The target is the flagellar protein FlgN from Verrucomicrobiota.

Target sequence: MTDALQRLIEALRDELQQYGEMLALLDQQQEQVCARVADDLLATVAHIQEHGTVMQGARRQREECRTAVARTLGLHDEATFLELLPRLPVNFRPLVQALVDENNDLLRRVQQRARQNHFLLSRSMELMQSVIGSLVPQARPLTYGHAGVMASPTLPSRTLYDAVG

Starting minibinder: SLEELLEGYKTEKSETESLLKYLEENGLGSEEKIFTVKMYIVYLAVWIIQVKAAIKEEKEANQ

Predicted complex (target, then binder):
């Protein structure tokens, strides 16, 4: 019991740290888009991709630890934190509640910042396409049908930012 | 499809790189416009990375 609970607490803390680091990377990306620093932006995007994999690992570890605690408490494997909390030792409930709340808050912020950055990147590309169009007379778009369609579908479900969810 | 989108971004990047080469070899375009073309190439590279990640995620979800 206590061993499984300590591992869960450690996993929640590790997950929280990974969300915080991802949020910092996304904040850095947003600043780089606004300041138009191209070389730094590409490196930051690569770091975000790598960190997405780390976050998925932390989420899987936390789920394994949650399941282990659920089994110790005689609950089913899919028991939620809402179901677990009343069954935990009273002295651990505030800590676990706080960690879960903080993790949910940071995850929401990561998701929101990722959506904002996606929009900014799409808008920035549209503006650059306009400038490039002025370099090639006759209003011939530099983008073919794929790029024109991309201006509409850039909000879909399968970007690196959605890998967080 | 995401694969069609990926090929579109790759093609656009290649064509934009050719445009940049032409402009530089012929001394065409202001410094600001050349910088914008270079930035666009980088942004296309960023989108290519993002689409590749989305394709990988889609394949893993389907297993």
């Amino acid at each position: 019991m206590t061993d499984a609970l300590q591992r869960l607490i450690e996993a929640l803390r590790d997950e929280l740290q990974q969300y915080g680091e991802m949020l910092a990377l996304l904040d850095q990306q947003q600043e780089q888009v606004c300041a138009r620093v191209a070389d730094d932006l590409l490196a930051t995007v690569a770091h975000i991709q790598e960190h997405g994999t780390v976050m998925q690992g932390a989420r899987r570890q936390r789920e394994e630890c949650r399941t282990a605690v659920a089994r110790t408490l005689g609950l089913h494997d899919e028991a939620t934190f809402l179901e677990l909390l009343p069954r935990l030792p009273v002295n651990f409930r505030p800590l676990v509640q706080a960690l879960v709340d903080e993790n949910n808050d940071l995850l929401r912020r990561v998701q929101q910042r990722a959506r904002q950055n996606h929009f900014l990147l799409s808008r920035s590309m549209e503006l650059m396409q306009s400038v490039i169009g002025s370099l090639v007379p006759q209003a011939r778009p530099l983008t073919y049908g794929h790029a024109g369609v991309m201006a509409s579908p850039t909000l879909p479900s399968r970007t690196l930012y959605d890998a967080v969810g | 499809s995401l694969e069609e989108l990926l090929e579109g971004y790759k093609t656009e990047k290649s064509e934009t790189e050719s445009l940049l080469k032409y402009l530089e070899e012929n001394g065409l375009g202001s410094e600001e416009k050349i910088f914008t073309v270079k930035m666009y190439i980088v942004y296309l590279a960023v989108w290519i990375i993002q689409v590749k990640a989305a394709i990988k995620e889609e394949k893993e979800a389907n297993q």

All structures and binding changes described here are computed predictions, not measurements.

The first variant is Y9M/I49H. Binder Y9 rests against target M150, and binder I49 against target V45 and Q49. If this pair goes ahead, the starting design is predicted to remain the better binder, so it stays the baseline. The variant cannot be placed reliably on the target. A polar histidine may suit V45 poorly, but neither substitution is tested alone.

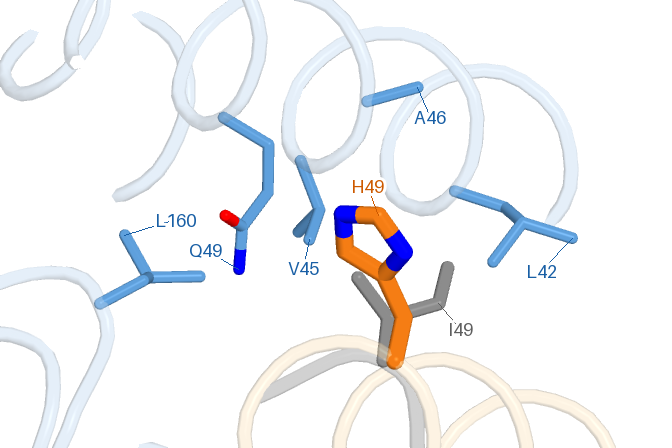
I49H laid onto the earlier pose near target V45 and Q49, with the old side chain gray, the new one orange and target residues blue. Only one of the repeated predictions is pictured each time, with dashes for its possible hydrogen bonds; only those that persist from model to model count as bonds in the text.

Y9L/Y43E again changes the binder's contact with target M150, along with the ring that lies among target L41, L121, S124, M125 and M128. With this pair, predicted binding gets much worse. No dependable pose emerges, plausibly because glutamate brings a charge to a largely nonpolar pocket and fills less of it.

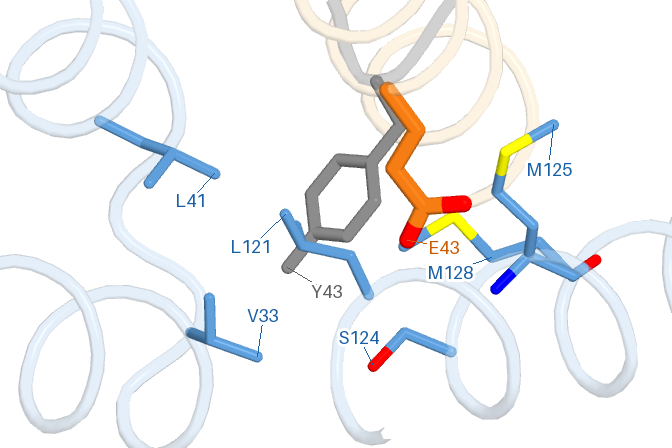
Y43E laid onto the earlier pose among target L41, L121, M125 and M128.

In M39Y/Y40K, the original methionine touches target R36, A38 and M128, while the original tyrosine covers target M125, M128 and I132 and hydrogen-bonds to Q129. As modeled, the pair appears to impair binding. Its placement is uncertain, though lysine is probably a poor replacement for a broad ring over nonpolar side chains.

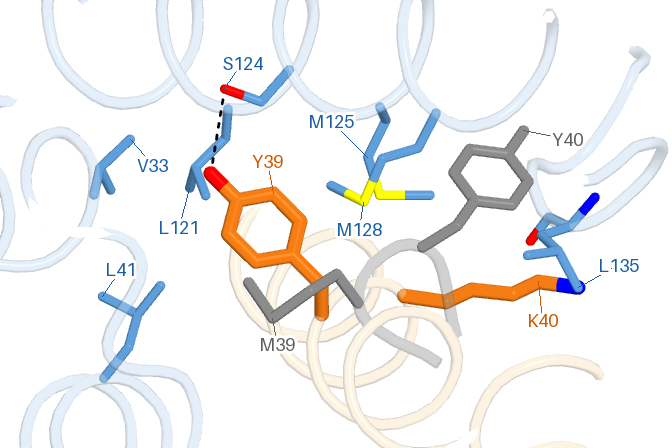
M39Y/Y40K with target M125, M128 and L135.

E12D/F35H/T36I changes two binder residues that only graze the target, E12 at L142 and F35 at R36, plus T36, which sits against target M128 and V131. The predicted effect is stronger binding, and this variant becomes the baseline. Binder D12 meets target Y144 and hydrogen-bonds to H146, H35 remains peripheral, and I36 keeps the threonine's partners, although binder I49 loosens from target V45. The new hydrogen bond and the better nonpolar match of isoleucine could both contribute.

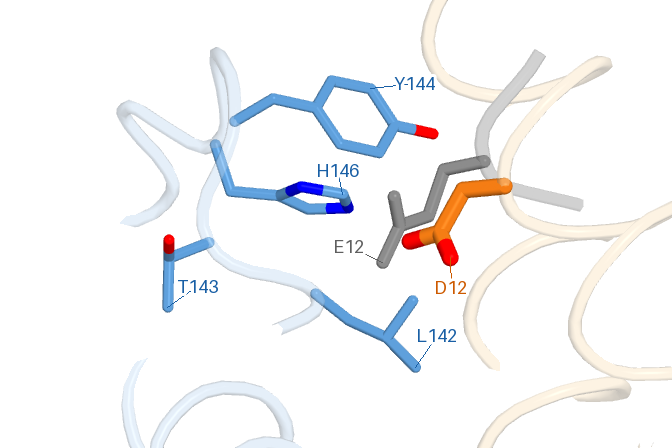
E12D beside target L142, Y144 and H146.

Next is K10G/L19I/W47E. Binder K10 has no stable partner, L19 touches target V136, and W47 spans target H118, L121, S122 and M125. Introducing these substitutions sharply lowers predicted affinity. The binder adopts a different pose, with I19 still on target V136 and E47 contacting only target H118, to which it hydrogen-bonds. Glycine may destabilize the first helix, and its effect cannot be separated from those of the other two changes.

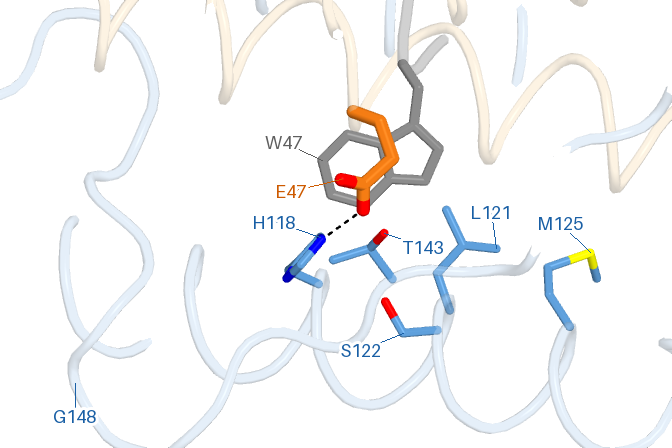
W47E with target H118, L121, S122 and M125.

E15Q/Y40F neutralizes a glutamate that skims target L142 and removes the hydroxyl from the tyrosine bonded to target Q129. Modeled engagement of the target wanes. Binder F40 keeps target M125, M128 and I132 and adds L142 and Y144, but loses Q129. The first helix gains contacts, while binder V42 leaves target L42. The missing hydrogen bond may matter more than the added packing.

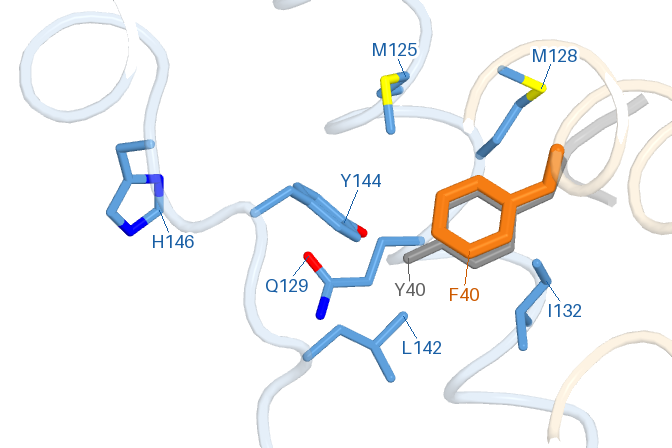
Y40F among target M125, M128, Q129 and I132.

D12E/Y40Q lengthens the aspartate at target Y144 and H146 and replaces the ring over target M125, M128, Q129 and I132. If these changes go ahead, the baseline is expected to be the better binder. Binder E12 touches only target H146, and Q40 only target I132. Losing both hydrogen bonds and the cover over the methionines probably outweighs the packing gained elsewhere.

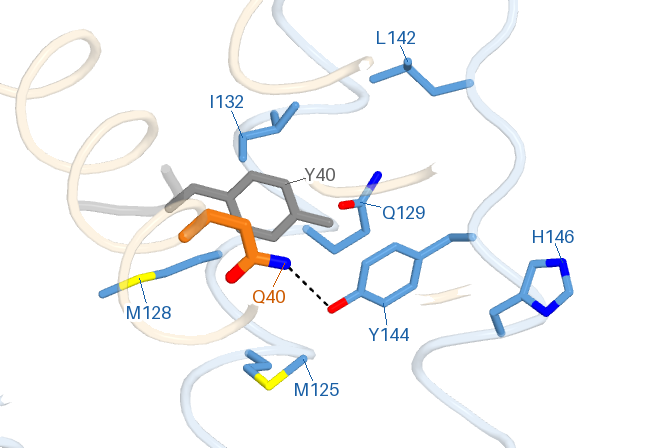
Y40Q with target M125, M128, Q129 and I132.

L44Y/V46F/I49Y puts aromatic rings along the second helix. Binder L44 touches target M125, V46 sits among target L41, L42 and V45, and I49 brushes target L42, V45 and Q49. Here, predicted binding gets much worse. There is no trustworthy pose to inspect, but larger side chains may crowd helices that already fit closely.

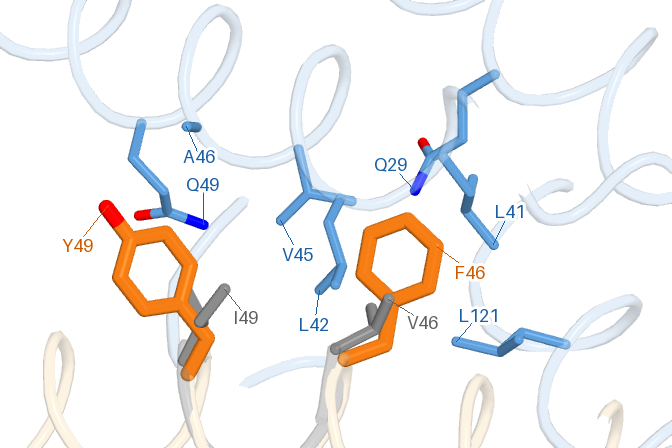
V46F/I49Y laid onto the earlier pose near target L41, L42, V45 and Q49.

V42K/Y43F alters the valine against target A38 and L42 and the tyrosine in the pocket around target L41, L121 and M125. In the model, the pair appears to leave binding about the same, and the baseline is kept. Binder F43 retains the pocket contacts, suggesting that the hydroxyl is dispensable. Binder K42 trades target L42 for a salt bridge with target D39, and binder M39 loses target M128, so gains and losses may cancel.

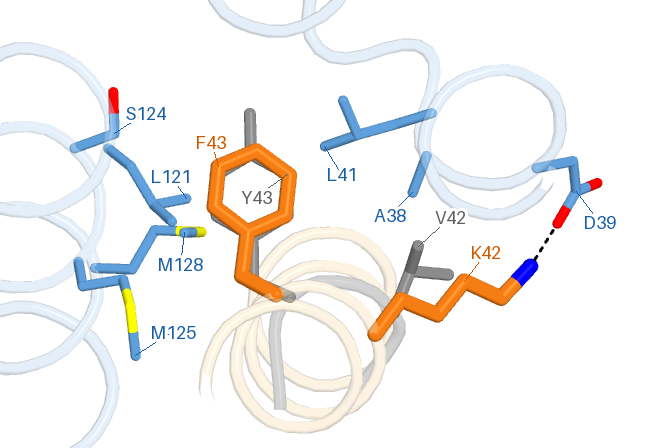
V42K/Y43F with target A38, D39, L41 and L121.

E15L/A54Q involves the binder's margins: E15 only grazes target L142, and A54 has no consistent contact. The expected effect is binding that is neither appreciably stronger nor weaker, so neither substitution is carried forward. The pose shifts, binder Q54 hydrogen-bonds to the backbone of target G148 and M150, and binder W47 reaches target V149. These added contacts do not explain the flat result.

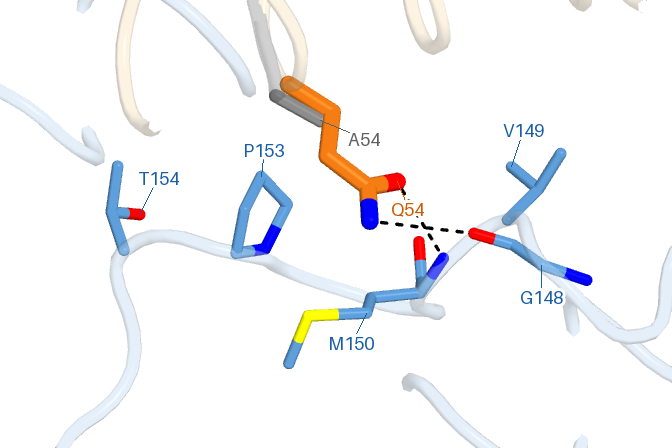
A54Q beside target G148, V149 and M150.

L19F/Y43R/W47Y replaces the leucine on target V136, the pocket tyrosine, and the tryptophan across target H118, L121, S122 and M125. Introducing all three greatly lowers computed affinity. The model settles on no reliable arrangement. As with glutamate earlier, a charge at binder position 43 is a reasonable suspect, although both cases include other substitutions.

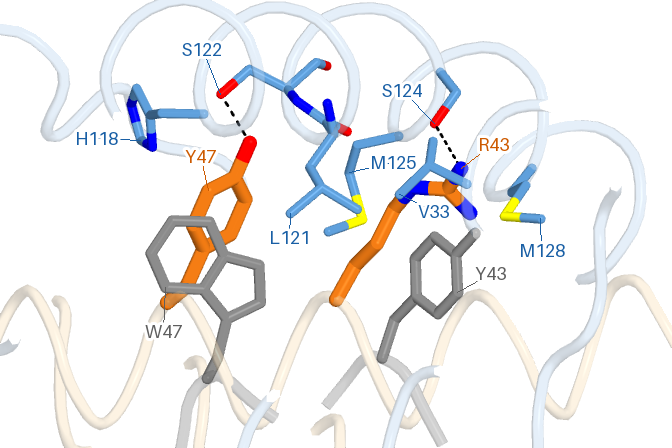
Y43R/W47Y with target H118, L121, M125 and M128.

E15I/A53Y changes two light contacts, binder E15 near target L142 and binder A53 near target Q49. Predicted engagement by this variant weakens. In a shifted pose, I15 meets target P153 and T154 and Y53 lies against target Q49, while binder V46 loses target L42. The new peripheral contacts may come at the expense of the central fit.

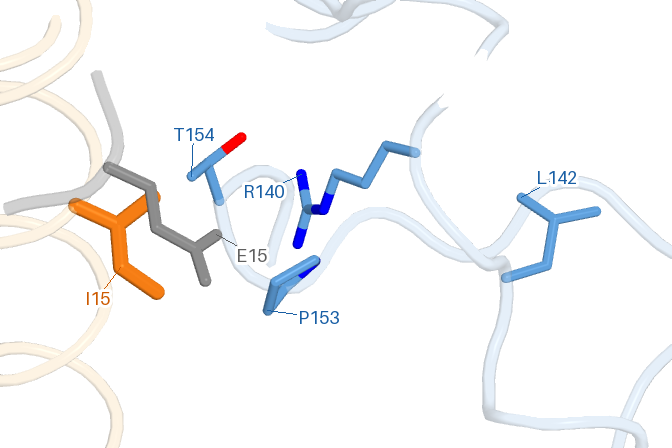
E15I with target R140, L142, P153 and T154.

D12K/L19R/Y40M replaces the binder's hydrogen-bond partners for target H146 and Q129, together with the leucine on target V136. If this set goes ahead, the baseline is predicted to bind better than the variant. Both hydrogen bonds disappear and the pose moves. Binder R19 now touches target I132, while M40 keeps target M125, M128 and Q129 but loses I132. Methionine seems to reproduce only part of the tyrosine's role, though the two new positive charges may also cost something.

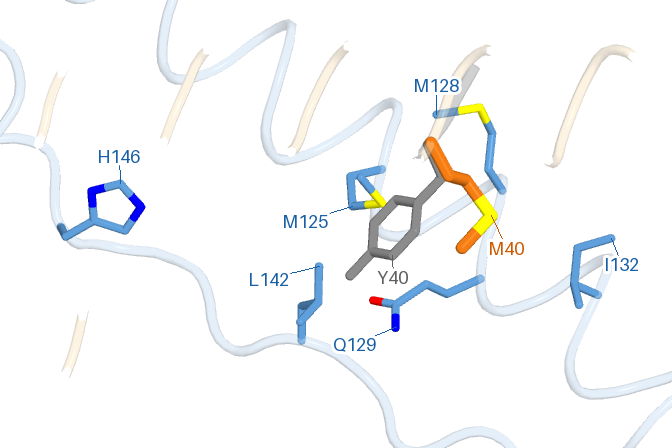
Y40M among target M125, M128, Q129 and I132.

M39D/W47E puts acids in place of the methionine on target R36 and M128 and the tryptophan on target H118, L121, S122 and M125. With this pair, predicted binding gets better, giving a new baseline. Binder D39 forms a salt bridge with target R36, E47 lies against target L121 and M125, and binder Y43 gains a hydrogen bond to the backbone of target V33. Charge pairing with the arginine is a plausible source of the gain. W47E also occurs in the much poorer K10G/L19I/W47E, so its accompanying substitutions seem to matter greatly.

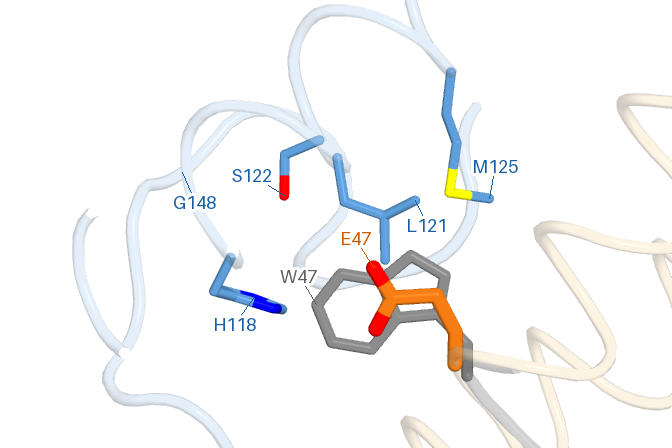
W47E beside target H118, L121 and M125.

In K33Q/Y43F, the original lysine lies along target V131 and L135, and the tyrosine fills its pocket while bonding to the backbone of target V33. As modeled, the pair appears to enhance binding, and it joins the baseline. The pose shifts, with binder Q33 keeping target L135 and F43 nestling against target V33, L41, L121, S124, M125 and M128. A fully nonpolar ring may suit this pocket, but V42K/Y43F shows no net gain, so phenylalanine cannot take sole credit.

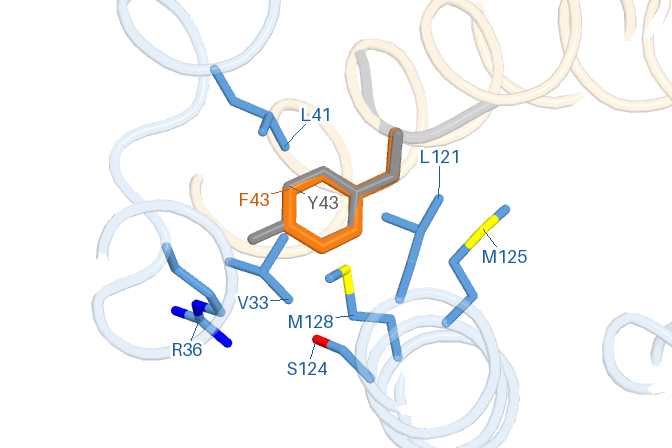
Y43F among target V33, L41, L121, M125 and M128.

Y9F/I36Y alters binder Y9, now against target H146 and V149, and binder I36, on target M128 and V131. The predicted effect is much weaker binding. F9 has no lasting contact in the shifted pose, while Y36 keeps the isoleucine's partners and hydrogen-bonds to target R36. The bulkier ring may displace the binder or compete with binder D39 for that arginine, and the contacts lost at position 9 may also count.

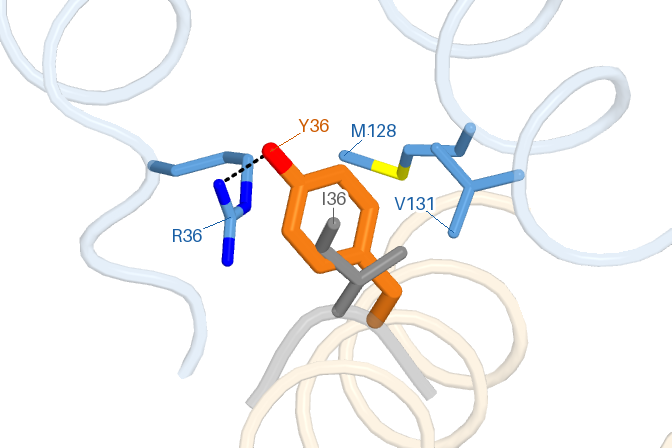
I36Y with target R36, M128 and V131.

T16Q/V46F/A54L enlarges binder T16, which skims target I132 and R140, V46, which sits on target L41, L42 and V45, and A54, which touches target P153. Introducing these substitutions lowers predicted affinity by a wide margin. The pose moves, with Q16 settling on target I132 and L54 adding target M150. Binder F46 keeps target V45 but exchanges L41 and L42 for Q29 and L121. Both variants containing V46F fare very poorly, suggesting too little room for a ring here.

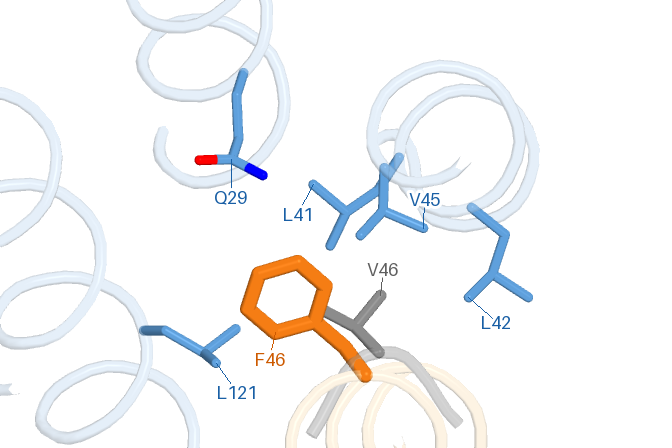
V46F with target Q29, L41, L42, V45 and L121.

The best design carries E12D/K33Q/F35H/T36I/M39D/Y43F/W47E and is predicted to bind far better than the starting design, with a confidently modeled interface.

Final sequence: SLEELLEGYKTDKSETESLLKYLEENGLGSEEQIHIVKDYIVFLAVEIIQVKAAIKEEKEANQ

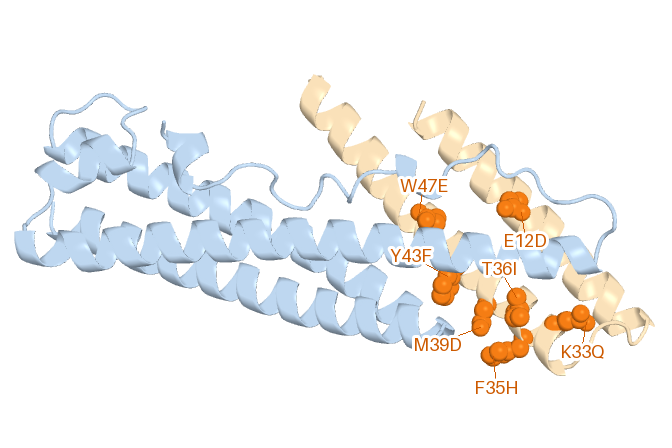
The whole final complex, with the target pale blue, the binder pale orange and side chains that differ from the start as orange spheres.

The predictions favor a binder whose second helix lays a closely fitted, mostly nonpolar face across the target's helices. Binder position 43 wants an uncharged aromatic ring among target L41, L121, M125 and M128. Position 40 favors tyrosine, which both covers target M125, M128 and I132 and hydrogen-bonds to Q129; every variant replacing it fares worse. Around these rings, aliphatic side chains fit well: binder I36 on target M128 and V131, V42 on target A38 and L42, L44 on target M125, and V46 on target L41, L42 and V45.

At the edges, the predictions favor an acid at binder position 39 opposite target R36, and position 47 can do without tryptophan. The first helix supports the interface through Y9 on target H146 and V149 and L19 on target V136, whereas binder D12 is no longer a steady contact in the final pose. The changes to avoid are a charge at binder position 43, loss of the tyrosine at 40, and bulky rings at 36 or 46. Extra peripheral contacts do not reliably improve predicted binding. Because every variant combines substitutions, each of these preferences remains an inference.